# Shaping a minibinder for a Formosa replication protein

The target is a replication protein from Formosa sp. Hel3_A1_48, possibly a single domain of it. Its binding site combines helices near the N-terminus with a strand and loops near the C-terminus.

Target sequence: MEINKQYASWLNTYKWNYFITLRSNYKYNYMTVRTWMKNLFNKQTSVTRVFFATERDKGDWKSNHTHVLISSKKTITYSELKKTFSCSVGDYQIINDNEGVTKYVTKFMGKNIDYGFKGDF

Starting minibinder, 63 residues: QRIKLSKEDNRILRKLFREAAKIAGEIEDDDDDPDFMQFSSDNPLLDFLIYIILTVFLYIKSQ

A model of the two together, with the target as the first chain:
Amino acid sequence: MEINKQYASWLNTYKWNYFITLRSNYKYNYMTVRTWMKNLFNKQTSVTRVFFATERDKGDWKSNHTHVLISSKKTITYSELKKTFSCSVGDYQIINDNEGVTKYVTKFMGKNIDYGFKGDF
Amino acid sequence: QRIKLSKEDNRILRKLFREAAKIAGEIEDDDDDPDFMQFSSDNPLLDFLIYIILTVFLYIKSQ
């Protein structure tokens, strides 16, 4: 039983506009990610939904990045996203392969991943 | 993208995800941010419940 396939299929029912990776030099927890997503919705009012997944190794700094899928009513540039977050924003991508990106961000579901979503689901 | 979910479909899914999270001990009853859901994927009970919910729901909506 692989939960990641079910999540990928579900997320693929939505149109996603942007993929980004959030990174920090410091270990962070779910509350930090919650704050980042709250800031995104507050500062980029065109954002309608996000899905986020944080790879988290037990006691390991290697899992200090968060993949984010973003749906938005308007164009959001890389520069605008960088101003939104207090952390590093990388891997900015305008999504043209919805199925591929939803499979990518869910591939480690059922393993050491914290995840969540906010908005118009 | 063949499957289209309505607003009602999404509301039902969110409710089911929240109930599954409560059963699996991932959230408490007094967590009241209704449009924000956050989970750990290393919870076998949560994974099982979500797997069932999504499998059934997507199958029904794919018909």

The binder pairs a short strand with target Tyr115 and Phe117, while its two helices lie against target residues including Tyr7, Trp10 and Tyr14. Every structure and effect described here is computed, not measured. Each step makes one or more replacements in the parent, the best design so far.

## Step 1: D33N

Binder Asp33, in a loop, only grazes target Arg34 and Lys118. In which direction does D33N shift predicted affinity?

Result: Neither; affinity is likely unchanged, and the parent stays. Asn33 still grazes target Arg34, so this peripheral charge seems to contribute little.

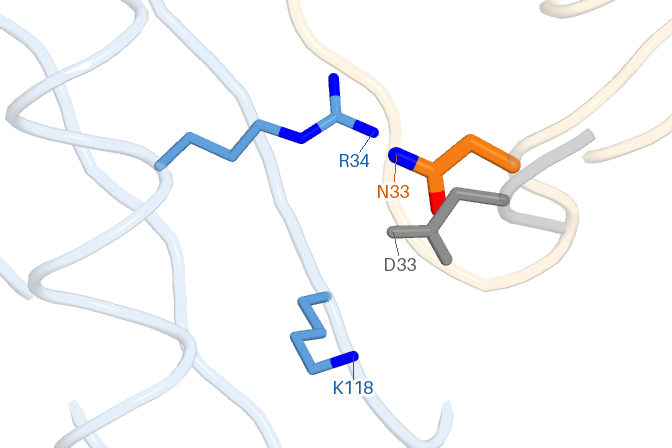
D33N beside target Arg34 and Lys118, with the old side chain gray, the new one orange and target residues blue. These views use one predicted model apiece and draw its polar contacts as dashes; a bond that most other predictions lack is treated as absent in the text.

## Step 2: R14M and F39H

Binder Arg14, in the first helix, brushes target Phe117 and Phe121. Binder Phe39, in the strand, shares a backbone hydrogen bond with target Tyr115 and packs against it and Phe117. Is this variant expected to bind better or worse than the parent?

Result: Worse, by prediction, so both replacements are dropped. Met14 gains packing with target Trp10, Phe117 and Phe121, while His39 keeps Tyr115 but loses Phe117. A smaller, more polar ring may suit this aromatic patch poorly, though either replacement could be responsible.

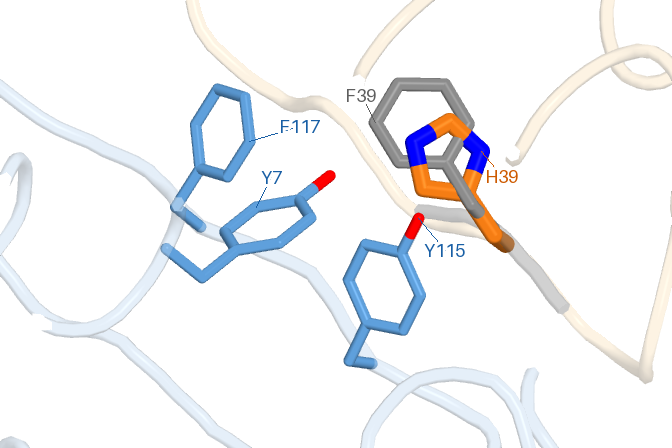
F39H with target Tyr7, Tyr115 and Phe117.

## Step 3: D35F

Binder Asp35, just before the strand, forms a salt bridge with target Lys118 and a backbone hydrogen bond with Gly119. What is the verdict on D35F?

Result: Neutral; modelled binding is about the same, and the parent stays. Phe35 gives up the salt bridge but keeps the backbone bond, which may be the more useful contact.

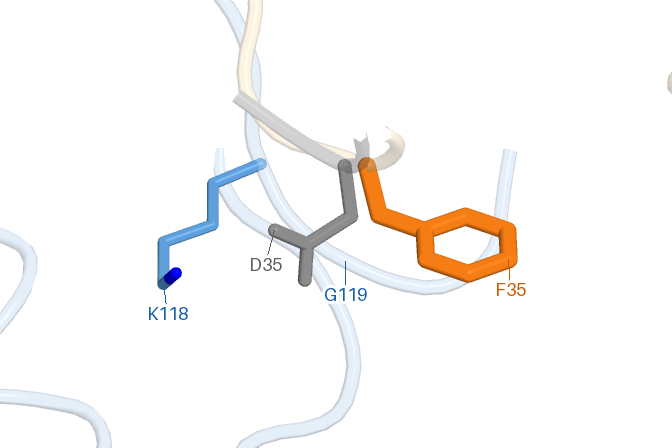
D35F with target Lys118 and Gly119.

## Step 4: F17L

Binder Phe17, in the first helix, rests against target Trp10 and Phe117. Does F17L make a stronger or a weaker candidate?

Result: Weaker, the prediction suggests, and it is set aside. Leu17 reaches the same partners, so the contacts alone do not explain the loss. A broad, flat ring may fit these aromatic neighbors better.

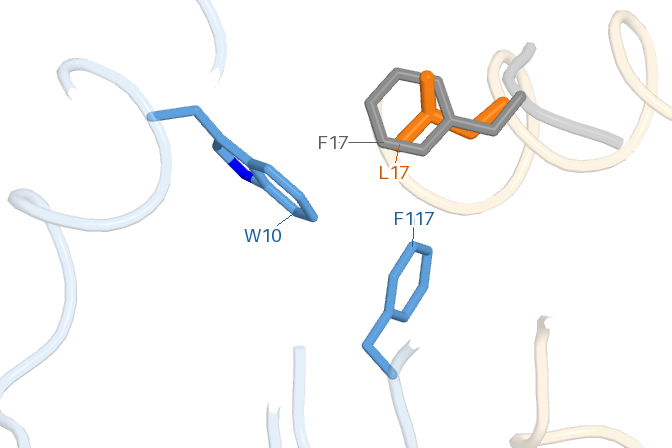
F17L with target Trp10 and Phe117.

## Step 5: S41G

Binder Ser41, in the loop after the strand, packs against target Met109, Ile113 and Tyr115 and hydrogen-bonds to the backbone of Gly110 and Ile113. Which way does S41G move predicted affinity?

Result: Upward; affinity likely rises, and this design becomes the parent. Gly41 sheds those contacts and has just a backbone hydrogen bond to target Asp114. That bond also appears in the earlier variants, so the gain may instead come from glycine's flexibility relieving strain in the loop.

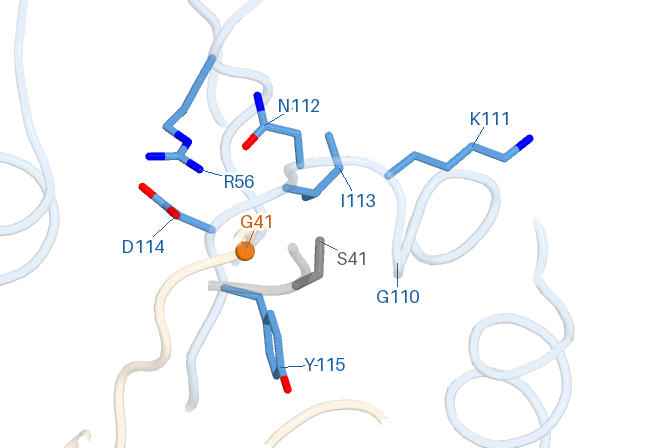
S41G with target Arg56 and the stretch from Gly110 to Tyr115.

## Step 6: L54K

Binder Leu54, in the second helix, nestles against target Gln6, Tyr7 and Trp10. Should L54K bind better or worse than the parent?

Result: Far worse in the prediction, and it is discarded. The model cannot place this binder with confidence, so no new contacts can be read. Burying a charge against the target's aromatic rings is probably costly.

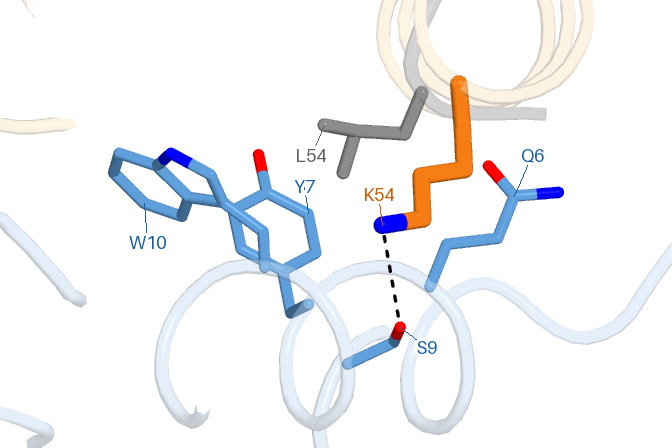
L54K with target Gln6, Tyr7, Ser9 and Trp10.

## Step 7: I50L

Binder Ile50, a helical turn earlier, packs against target Tyr7. What is the verdict on I50L?

Result: Unfavorable, with weaker predicted binding; the parent stays. Leu50 still meets target Tyr7, but binder Asp47 loses contact with target Ile3. Both side chains are equally large and nonpolar, so shape may be the issue.

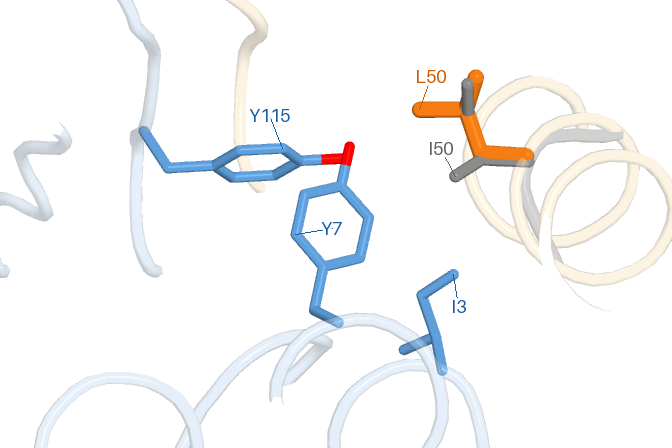
I50L with target Ile3, Tyr7 and Tyr115.

## Step 8: Y51S

Binder Tyr51, in the second helix, covers target Glu2, Ile3 and Gln6. Is Y51S a stronger or a weaker candidate?

Result: Weaker, as modelled, and it is not kept. Ser51 still touches target Ile3 and hydrogen-bonds to Gln6, but that bond apparently cannot make up for the lost nonpolar bulk.

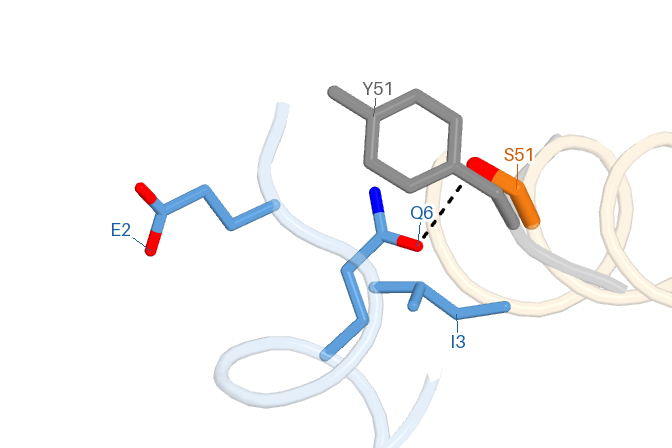
Y51S with target Glu2, Ile3 and Gln6.

## Step 9: N10R

Binder Asn10, in the first helix, hydrogen-bonds to target Tyr14 and packs against it and Phe121. In which direction does N10R shift predicted affinity?

Result: Upward; affinity likely rises, giving a new parent. Arg10 loses the hydrogen bond, keeps the packing and forms a salt bridge with target Asp120. Its reach and charge seem to outweigh repulsion from nearby target Arg49.

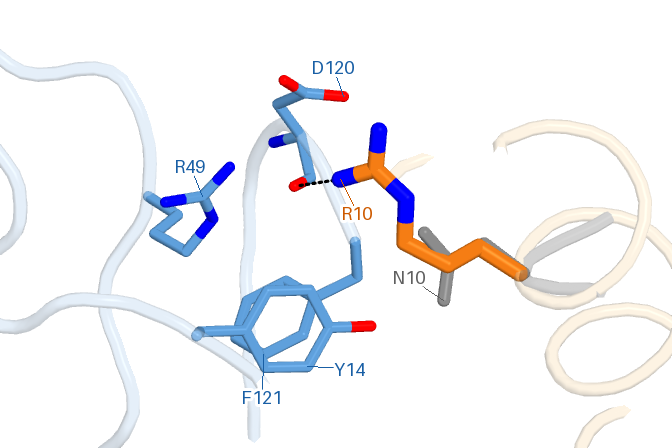
N10R with target Tyr14, Arg49, Asp120 and Phe121.

## Step 10: D35N

Binder Asp35 pairs with the charge of target Lys118, and both packs against Gly119 and bonds to its backbone. Is D35N expected to bind better or worse than the parent?

Result: Neither; predicted binding is about the same, and the parent stays. Asn35 keeps only the backbone bond, again suggesting that the salt bridge is dispensable.

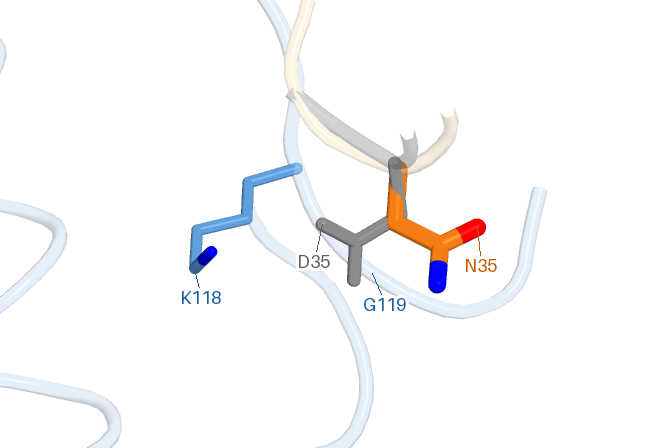
D35N with target Lys118 and Gly119.

## Step 11: F36Y

Binder Phe36, in the strand, lies against target Arg34, Met37, Phe52 and Lys118. What is the verdict on F36Y?

Result: Neutral, with computed binding essentially unchanged; the parent stays. Tyr36 keeps these partners except target Met37, and binder Gln38 loses its hydrogen bond to the backbone of target Tyr30. This partly polar surroundings seem able to accommodate a hydroxyl.

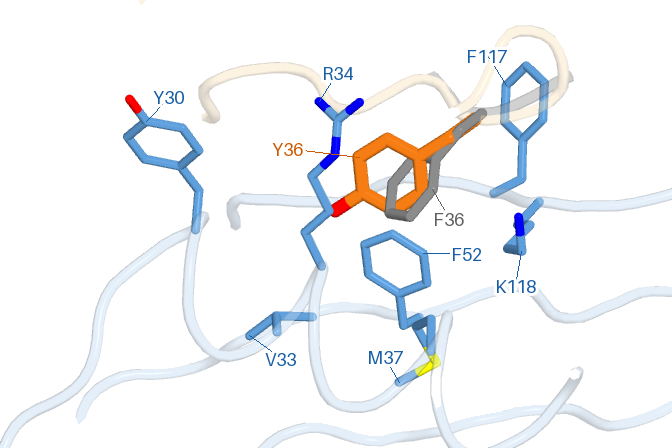
F36Y among target residues including Arg34, Met37, Phe52 and Lys118.

## Step 12: D35G and F48L

Binder Asp35 contacts target Lys118 and Gly119, while binder Phe48, in the second helix, hardly reaches target Met1. Does this pair make a stronger or a weaker candidate?

Result: Neither; it seems equivalent in the model, and the parent stays. Gly35 loses the salt bridge but preserves the backbone bond to target Gly119, and Leu48 remains marginal. Neither side chain appears essential.

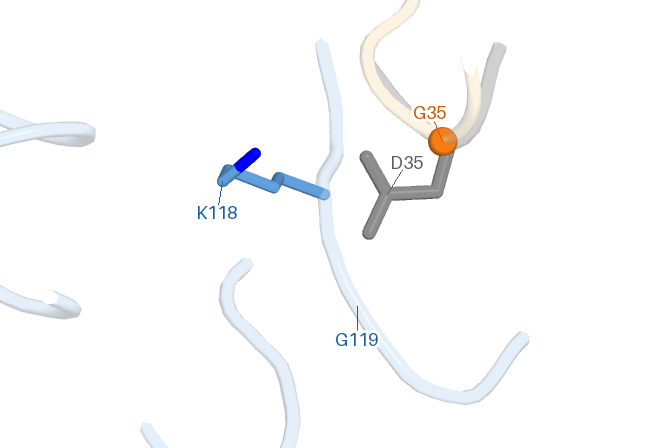
D35G with target Lys118 and Gly119.

## Step 13: F36S and I50M

Binder Phe36 packs against target Arg34, Met37, Phe52 and Lys118, and binder Ile50 against target Tyr7. Which way does this pair move predicted affinity?

Result: Upward; affinity likely rises, and both replacements enter the parent. Ser36 touches only target Lys118, and Met50 stays on Tyr7. Binder Asp33 gains contact with target Lys38, while binder Asp32 loses a salt bridge to target Arg34. Serine may let the neighboring loop settle, or flexible methionine may fit better than isoleucine or leucine; their effects cannot be separated.

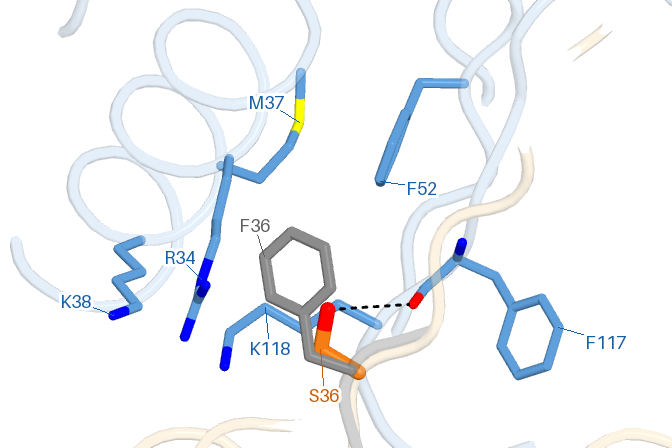
F36S among target residues including Arg34, Met37, Lys38, Phe52 and Lys118.

## Step 14: R14A

Binder Arg14 now packs against target Phe121 and hydrogen-bonds to its backbone. Should R14A bind better or worse than the parent?

Result: Worse, by prediction, so Arg14 stays. Ala14 makes no stable contact, and binder Arg10 loses its bonds to target Asp120. The two arginines may work together to hold the target's C-terminal tail.

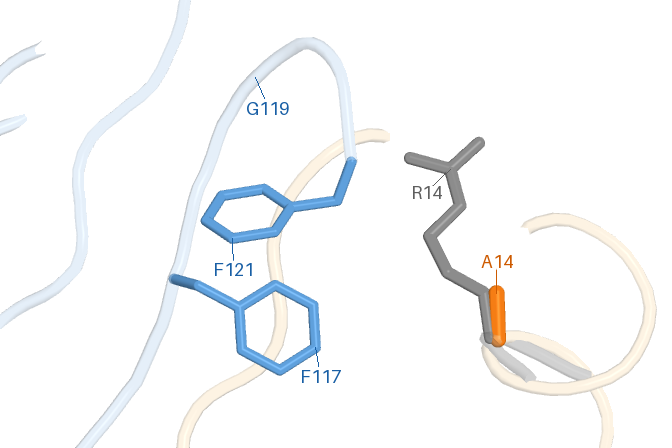
R14A with target Phe117, Gly119 and Phe121.

## Step 15: L5N

Binder Leu5, in the N-terminal loop, leans on target Thr13. What is the verdict on L5N?

Result: Unfavorable, with weaker modelled binding; the parent stays. Asn5 has no lasting contact, binder Ile3 also leaves target Thr13, and binder Arg2 loses its bond to the backbone of target Asn12. Leucine probably anchors this whole segment.

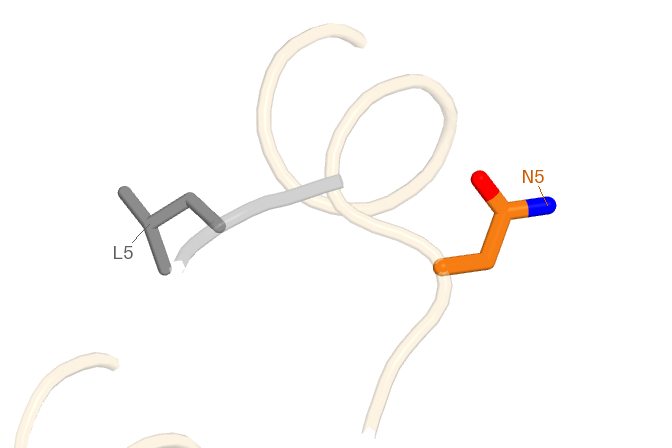
L5N, with the old binder laid onto the new pose and no target residue close enough to draw.

## Step 16: R10E and F39K

Binder Arg10 packs against target Tyr14 and Phe121 and bonds to Asp120. Binder Phe39 packs against target Tyr115 and Phe117. Does this pair make a stronger or a weaker candidate?

Result: Far weaker in the prediction, and both are discarded. Glu10 loses target Tyr14 and puts a like charge beside Asp120. Lys39 adds hydrogen bonds to the backbone of target Lys111 and Ile113 but loses Phe117. Repulsion and lost aromatic packing are both plausible causes, in unknown shares.

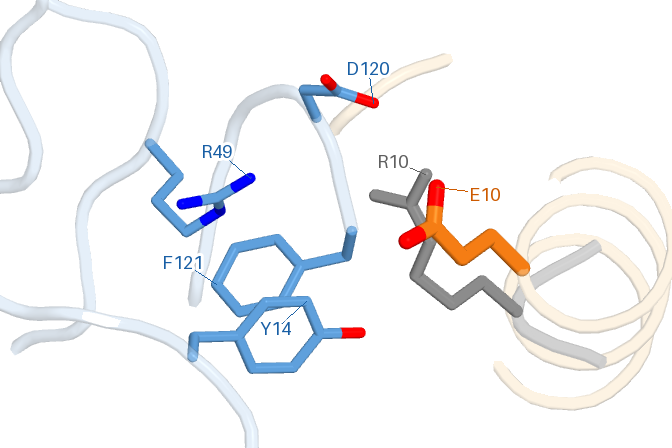
R10E with target Tyr14, Arg49, Asp120 and Phe121.

## Step 17: S40R

Binder Ser40, just past the strand, skims target Arg56, Ile113 and Asp114. In which direction does S40R shift predicted affinity?

Result: Neither; affinity is likely unchanged, and the parent stays. Arg40 packs against target Tyr30 but sits near the like charge of Arg56. The salt bridges from binder Asp42 to target Arg56 and from binder Arg10 to target Asp120 disappear. Gains and losses may cancel, and neither bridge seems indispensable.

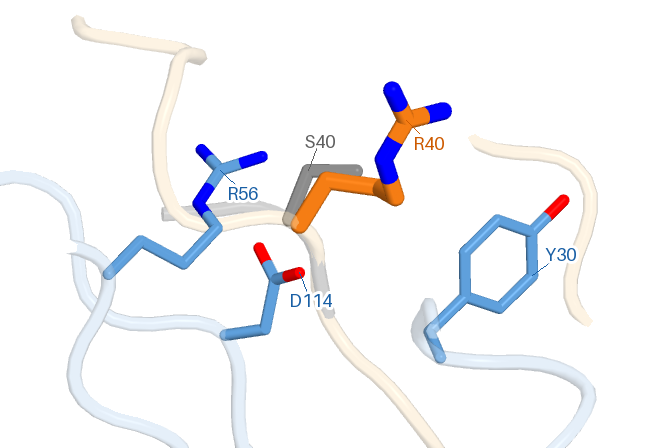
S40R with target Tyr30, Arg56 and Asp114.

## Step 18: Y51I

Binder Tyr51 now covers target Met1, Ile3 and Gln6. Is Y51I expected to bind better or worse than the parent?

Result: Neither; it is predicted to bind about equally, and the parent stays. Ile51 keeps target Met1 and Ile3 but loses Gln6. Set beside Y51S, this suggests that nonpolar bulk matters more than a ring.

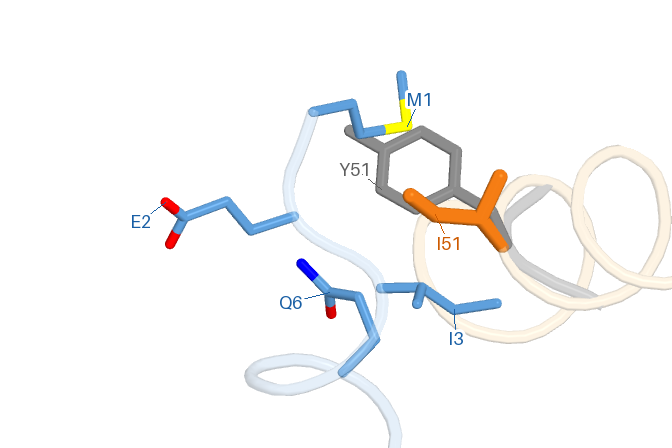
Y51I with target Met1, Glu2, Ile3 and Gln6.

## Step 19: D35Y and F39Y

Binder Asp35 contacts target Lys118 and Gly119, and binder Phe39 lies against target Tyr115 and Phe117. What is the verdict on this pair?

Result: Unfavorable, with weaker predicted binding; neither is kept. Tyr35 retains only its backbone bond, and Tyr39 keeps its partners. Binder Asp33 and Asp42 lose their salt bridges to target Lys118 and Arg56, respectively. Since binder position 35 tolerates other replacements, the hydroxyl at 39 is the likelier cause, though it is not tested alone.

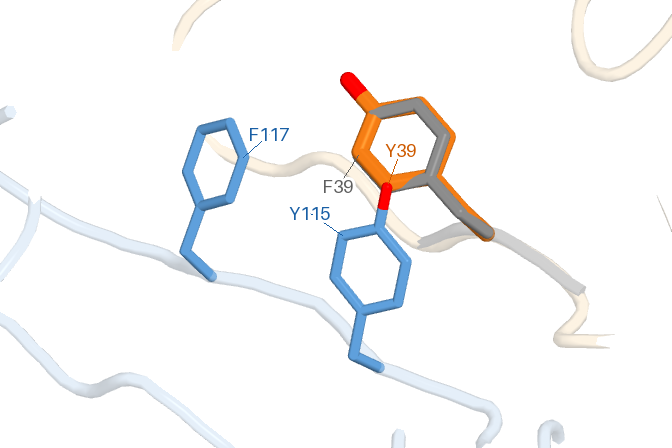
F39Y with target Tyr115 and Phe117.

## What this target wants from a binder

The best design carries N10R, F36S, S41G and I50M. Its interface is confidently modelled, and its predicted binding is far better than that of the starting design.

Final sequence: QRIKLSKEDRRILRKLFREAAKIAGEIEDDDDDPDSMQFSGDNPLLDFLMYIILTVFLYIKSQ

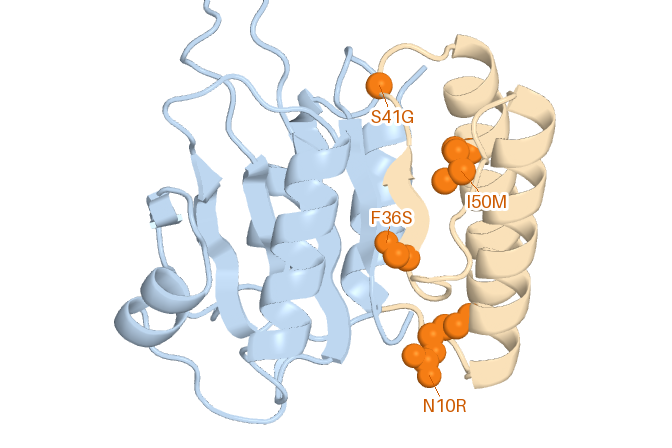
The final complex, with the target pale blue, the binder pale orange and side chains that differ from the start as orange spheres.

The predictions favor a nonpolar core over the target's aromatic residues: binder Leu54 against target Tyr7 and Trp10, binder Phe17 against target Trp10 and Phe117, and probably binder Phe39 against target Tyr115 and Phe117. At the edges, they favor leucine at binder position 5, beside target Thr13, and a bulky side chain at 51, over target Ile3.

Backbone bonds from binder positions 35, 37 and 39 align the strand with the target, and the side chain at 35 can vary widely. Glycine is preferred to serine at binder position 41, while Ser36 and Met50 are supported only as a pair. Arginines at binder positions 10 and 14 suit the target's tail at Asp120 and Phe121.

The predictions argue against lysine at binder position 54, leucine at 17 or 50, and small or polar replacements that give up the contacts at 5, 14 or 51. With less certainty, because these come only in pairs, they also discourage a negative charge at binder position 10 and polar groups at 39.